Interviewer: The target is a helix-turn-helix domain-containing protein from the FCB group of bacteria. Its helices mix greasy side chains with charged ones, so how can a nanobody cover the former without stranding the latter away from water?

The target reads: MNHLEHPDSIDGIIKEVSAKNTHVLCREVMSITDTMDVLRAKWNVEILTAIICGQTRFKDILAVVKGISENVLSDRLRQLADDRLIDKQECYGYPPRVEYRLTEHGKQLYGIVYQMTEWGVEHRRIMLG

The starting nanobody, numbered sequentially rather than by an antibody scheme, reads: QVQLQESGGGLVQAGGSLRLSCAASRSISGILAINWYRQPPGMQRELVATIMLGDMINYADSVKGRFTISRDRARNTVYLQMNSLKPEDTGVYYCNARVYRPRSGTVDEYWGQGTQVTVSS

Predicted structure:
Amino acid sequence: MNHLEHPDSIDGIIKEVSAKNTHVLCREVMSITDTMDVLRAKWNVEILTAIICGQTRFKDILAVVKGISENVLSDRLRQLADDRLIDKQECYGYPPRVEYRLTEHGKQLYGIVYQMTEWGVEHRRIMLG
Amino acid sequence: QVQLQESGGGLVQAGGSLRLSCAASRSISGILAINWYRQPPGMQRELVATIMLGDMINYADSVKGRFTISRDRARNTVYLQMNSLKPEDTGVYYCNARVYRPRSGTVDEYWGQGTQVTVSS
């Protein structure tokens, strides 16, 4: 039971636990900030949602993401690809067709978005019920 | 295991209407989209209509204004109302569900068997 524990004093134990928790909290806060930078960018969640729902062509994404302009969509798609969240694929044929798909990294991020959505739907039901 | 079953296909004169149904064997959590595809004779399967998360809807240009997709969540059923049908609407119509699986991070697809729609001139 206590063979792995070496308490010097109650103050020492508290200080050691607090330091470990501080390091973990700092790392987790910085990681959350990186995630939120992606999610807070206007249109990113909507674009990712459209793509995972099966809207793979520029025109289809544009049609379902209300309020976005062509120039803004083009810029966001490039940024999402640079972040390795989506892939731009050129399909064979004349003229070549471009399709967008979530990468494995993008699908994992969408798992977070999906859980946020599930919580939000239940939250709204509770607040309105 | 989820099974999708289409119904409502048949032979109809040009200008007529049909209502396709896609019924799921049970309620499905994680639905991203329910789609209607069609495969015209000798051609590739093409997306016709989609109803997505948040009840966002999109249509292929060729059917916009003529087809309407809707969902009855209580019956686990999606409908495709097809009006002003044309001979080029002829084909096998398939129901498709895209389901997000958070544990694996994958998108599963479920397909129905298809229902034949034939529009005569």

Designer: We can compare candidates with the parent, the best design so far. Every structure and outcome here is computed, with no experimental confirmation.

Interviewer: Take leucine in place of the binder's Met56, which rests on target Val64 from CDR2. Is that a predicted gain in affinity?

Designer: Yes, and it becomes the parent. Leucine keeps that contact, while binder Leu53 reaches target Tyr114 and Thr117. A branched, less flexible side chain may seat the loop better.

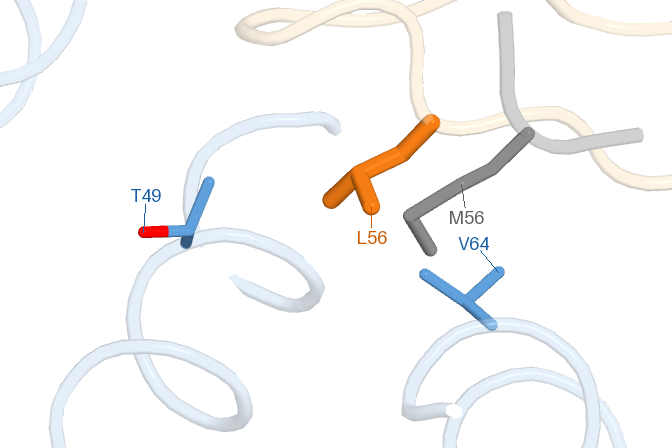
Leucine in place of Met56 near Thr49 and Val64, with the old side chain gray, the new one orange and target residues blue. Only one of the repeated predictions is pictured each time, with dashes for its possible hydrogen bonds; some don't hold up in repeat predictions, and the text doesn't count them.

Interviewer: Tyr100, in CDR3, lies against target Tyr110 and Gly111. Does phenylalanine in its place hurt predicted binding?

Designer: Yes. The ring keeps those neighbours and adds target Ile52 and Tyr114, so the missing hydroxyl probably matters. In the starting model, Tyr100 hydrogen-bonds to the target's backbone.

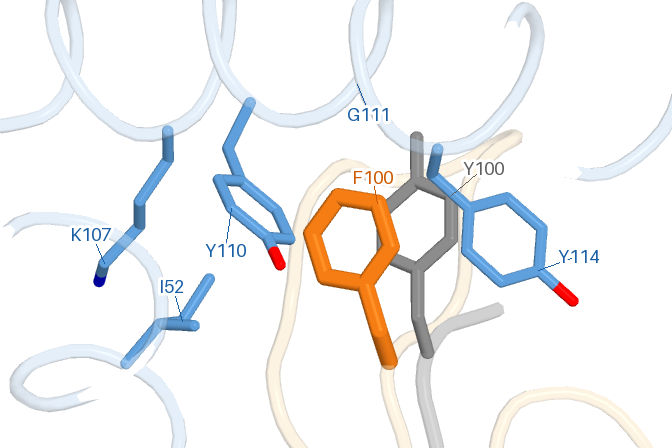
Phenylalanine in place of Tyr100, with target Ile52, Lys107, Tyr110, Gly111 and Tyr114.

Interviewer: Arg98, also in CDR3, hydrogen-bonds to the backbone of target Ile52. Where does tyrosine in its place stand against the parent?

Designer: Far behind in the prediction, with no reliable placement on the target. A rigid ring may not fit where the flexible arginine does.

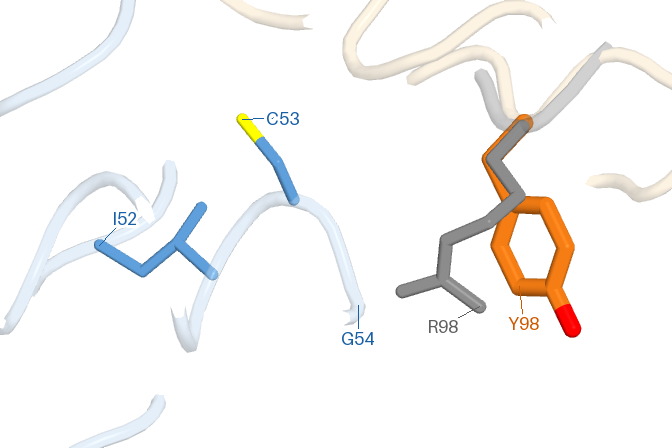
Tyrosine in place of Arg98, laid onto the parent's pose beside target Ile52, Cys53 and Gly54.

Interviewer: Consider alanine in place of Gly54, serine in place of Ile57 and valine in place of Tyr100. The first two graze target Thr117 and Val64 respectively, while Tyr100 meets target Tyr110 and Gly111. Would binding strengthen?

Designer: No, it is predicted to weaken greatly. The binder shifts, Ala54 and Ser57 find no lasting contact, and Val100 meets only target Tyr114. Losing the ring is a plausible cause, though the swaps are confounded.

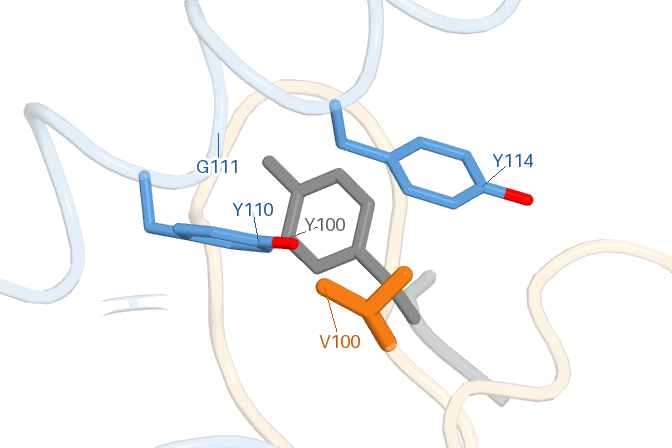
Valine in place of Tyr100, with target Tyr110, Gly111 and Tyr114.

Interviewer: Does leucine in place of Gly54, that CDR2 residue skimming target Thr117, improve or spoil binding?

Designer: It improves modelled binding and is carried forward. Leu54 reaches target Val45 and Glu46, probably covering surface that glycine leaves bare. The gain comes despite Arg98 losing its hydrogen bond.

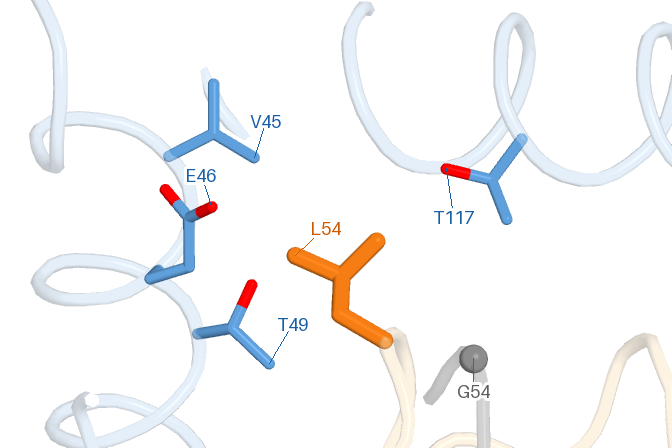
Leucine in place of Gly54, with target Val45, Glu46, Thr49 and Thr117.

Interviewer: Now threonine in place of both Ile31 and Ile34, and lysine in place of Ile57. Ile31 brushes target Tyr114, Ile57 brushes target Ala63 and Val64, and Ile34 has no regular partner. Does affinity rise?

Designer: No, predicted affinity falls sharply. Their contacts hardly change and so explain little. These isoleucines may support the binder's own loops.

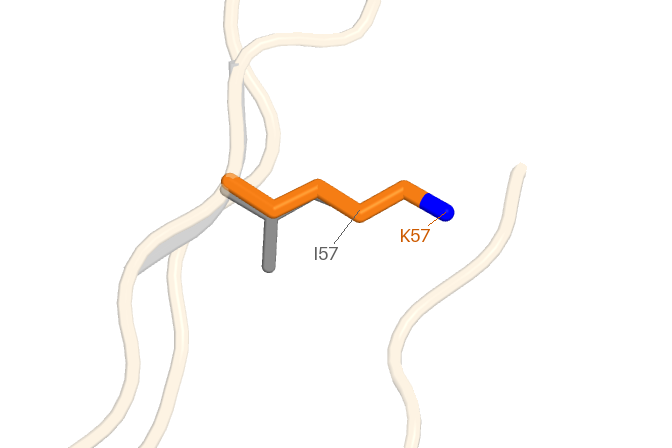
Lysine in place of Ile57, with no target residue close enough to draw.

Interviewer: Next come glycine in place of Ser29, lysine in place of Gly30 and arginine in place of Tyr100. Ser29 touches target Val121, and Gly30's backbone hydrogen-bonds to target Tyr114. Tyr100 now sits among target Ile52, Tyr110, Gly111 and Tyr114, bonding to Lys107's backbone. Do these hurt?

Designer: Yes, badly, by prediction. Lys30 keeps the backbone bond and reaches target Glu118, but Gly29 loses Val121, and Arg100 only skims target Lys107 and Gly111. Arginine seems a poor substitute for the ring, though it isn't isolated here.

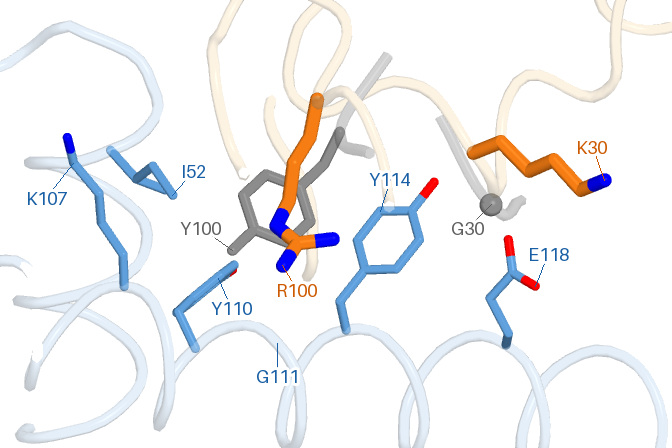
Arginine in place of Tyr100 and lysine in place of Gly30, with target Ile52, Lys107, Tyr110, Gly111, Tyr114 and Glu118.

Interviewer: In CDR3, take tyrosine in place of Val99, leucine in place of Gly105 and isoleucine in place of Val107. Neither valine has a consistent partner, and Gly105 grazes target Lys107. Where does this candidate stand?

Designer: Ahead in the prediction, so all three enter the parent. Leu105 lies along target Glu104, Lys107 and Gln108, whose carbon stems can accommodate a greasy neighbour. Tyr99 and Ile107 lightly touch target Tyr114 and Ile52 respectively. No single swap can claim the credit.

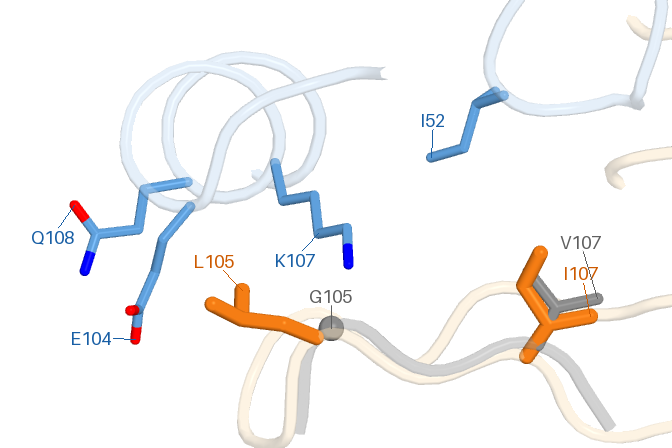
Leucine in place of Gly105 and isoleucine in place of Val107, with target Ile52, Glu104, Lys107 and Gln108.

Interviewer: Suppose we put valine in place of Leu32, histidine in place of Leu54 and glutamate in place of Leu105. Leu32 meets target Cys53, Tyr110 and Tyr114, Leu54 meets target Val45 and Glu46, and Leu105 has the partners you just named. Would binding strengthen?

Designer: No, the prediction is far weaker, with no trustworthy arrangement of the complex. Shortening one leucine and making the others polar probably removes too much greasy contact.

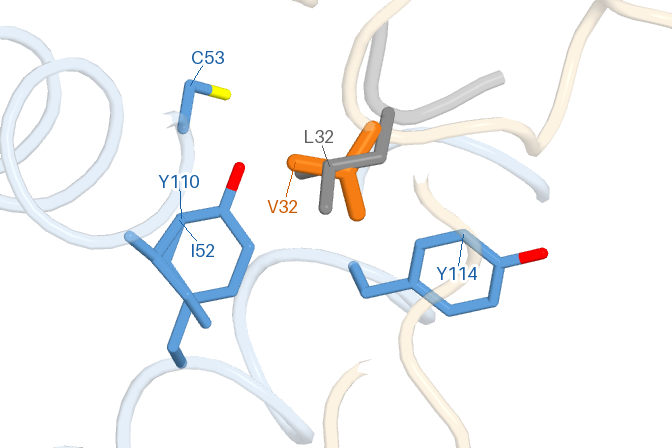
Valine in place of Leu32, with target Ile52, Cys53, Tyr110 and Tyr114.

Interviewer: Does threonine in place of the binder's Ile107, which just reaches target Ile52, improve or spoil things?

Designer: Neither, as modelled, and the parent stays. Threonine loses that light touch, suggesting it contributes little.

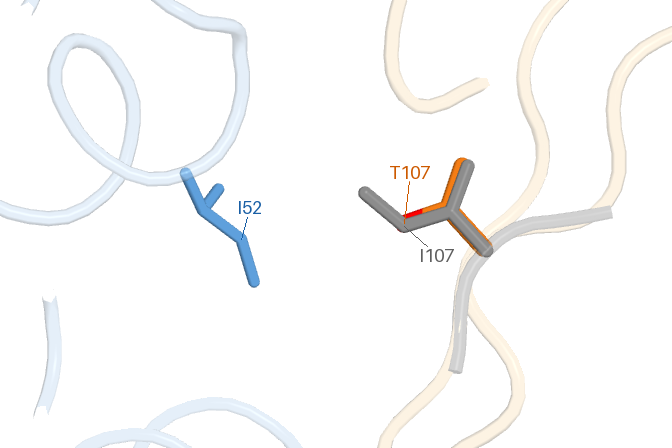
Threonine in place of Ile107, with target Ile52.

Interviewer: Ser29, in CDR1, rests against target Val121. Does lysine in its place raise affinity?

Designer: No, predicted affinity is about the same. Lysine finds no stable partner, so the serine's contact appears dispensable.

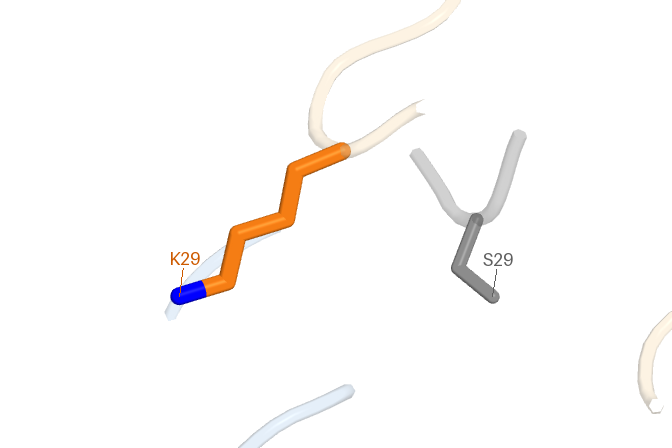
Lysine in place of Ser29, with the old binder laid onto the new pose and no target residue close enough to draw.

Interviewer: Take methionine in place of Leu56, arginine in place of Pro102 and glycine in place of Leu105. On the target, Leu56 covers Glu46, Thr49, Ala50 and Val64, Pro102 meets Gly111 and Gln115, and Leu105 spans Glu104, Lys107 and Gln108. Does that hurt?

Designer: Yes, computed binding drops. Met56 keeps the same neighbours and Arg102 forms a salt bridge with target Glu118, but Gly105 loses its hold. The new charge pair apparently cannot offset the other changes.

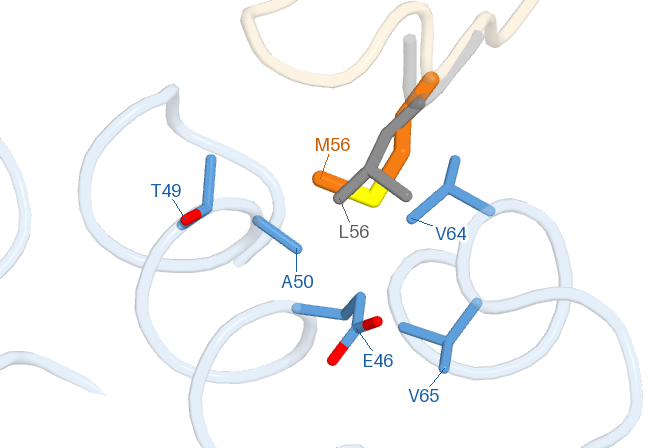
Methionine in place of Leu56, with target Glu46, Thr49, Ala50, Val64 and Val65.

Interviewer: Tyr99 only brushes target Tyr114. Where does alanine in its place stand?

Designer: Behind the parent, by prediction. Alanine makes no lasting contact, and binder Ser29, Leu32 and Pro102 each lose a partner. Tyrosine may help more by shaping the loops than by touching the target.

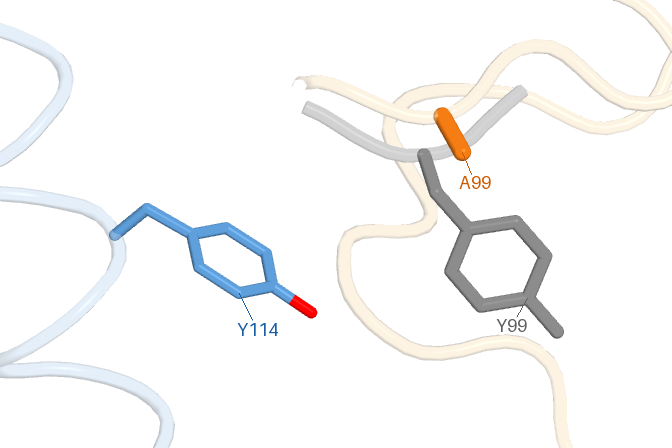
Alanine in place of Tyr99, with target Tyr114.

Interviewer: With glutamine in place of Leu54, which lies on target Val45 and Glu46, would binding strengthen?

Designer: No, it is expected to weaken. Glutamine touches target Val45 and Thr49 and hydrogen-bonds to Thr117, but that bond probably fails to repay the cost of pulling an amide out of water.

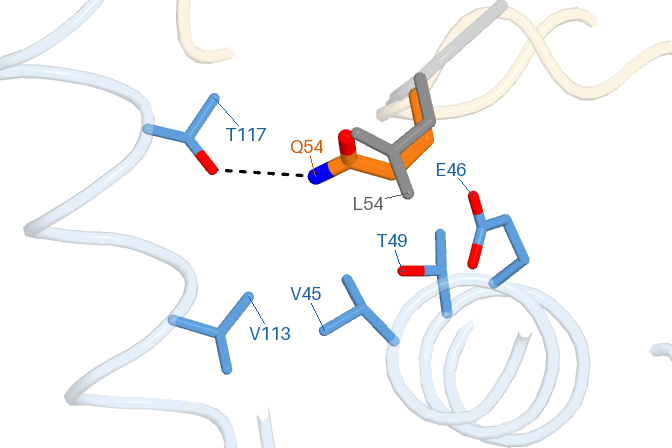
Glutamine in place of Leu54, with target Val45, Glu46, Thr49, Val113 and Thr117.

Interviewer: Consider phenylalanine in place of both Leu53 and Tyr100, with glycine in place of Tyr99. Leu53 touches target Thr117, Tyr99 skims target Tyr114, and Tyr100 sits around target Tyr110 and Gly111, bonded to Lys107's backbone. Improved or spoiled?

Designer: Spoiled, in the prediction. Phe53 adds target Thr49, Tyr110 and Tyr114, but Gly99 loses touch and Phe100 lacks the hydrogen bond. Trimming either tyrosine is unfavorable alone, so Phe53's own effect remains unknown.

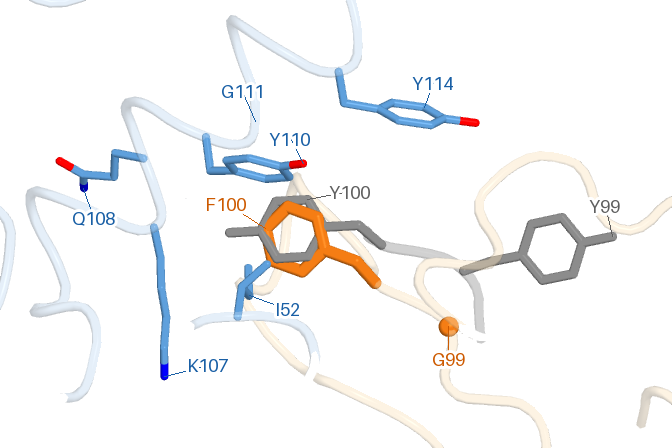
Phenylalanine in place of Tyr100 and glycine in place of Tyr99, with target Ile52, Lys107, Gln108, Tyr110, Gly111 and Tyr114.

Interviewer: Leu32, in CDR1, nestles against target Cys53, Tyr110 and Tyr114. Is glutamine in its place a gain?

Designer: No, predicted affinity drops steeply. Glutamine keeps only Tyr110, hydrogen-bonding to it, and binder Gly30 loses its bond to target Tyr114. This patch seems to need a nonpolar side chain.

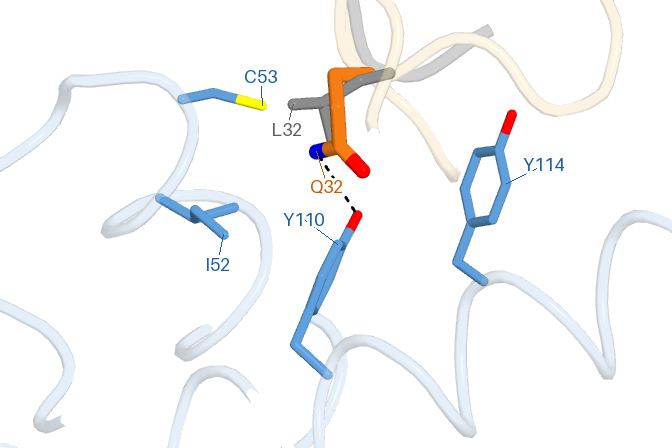
Glutamine in place of Leu32, with target Ile52, Cys53, Tyr110 and Tyr114.

Interviewer: Which design comes out best overall?

Designer: The one carrying Leu54, Leu56, Tyr99, Leu105 and Ile107. It is predicted to bind far better than the start, with a confidently modelled interface.

Its sequence is: QVQLQESGGGLVQAGGSLRLSCAASRSISGILAINWYRQPPGMQRELVATIMLLDLINYADSVKGRFTISRDRARNTVYLQMNSLKPEDTGVYYCNARYYRPRSLTIDEYWGQGTQVTVSS

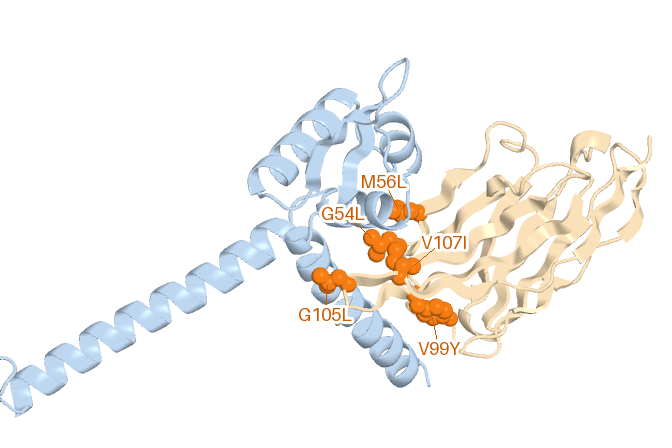
The whole final complex, target pale blue and binder pale orange, with side chains that differ from the start as orange spheres.

Interviewer: So what does this target want from a binder?

Designer: The predictions favor nonpolar coverage with well-placed hydrogen bonds. That means binder Leu32 against target Cys53, Tyr110 and Tyr114, Leu54 against target Val45 and Glu46, and Leu56 across target Thr49, Ala50 and Val64. Binder position 100 prefers tyrosine, offering both a ring and a hydroxyl for the target's Lys107 backbone. Tyr99 is worth keeping, as is Leu105, though its evidence comes only from combined swaps.

Binder positions 29 and 107 tolerate the polar swaps tried. The predictions discourage tyrosine at 98, shrinking 99, making the isoleucines at 31, 34 and 57 polar together, and trading the leucine at 32 or 54 for glutamine, even when a hydrogen bond comes with it.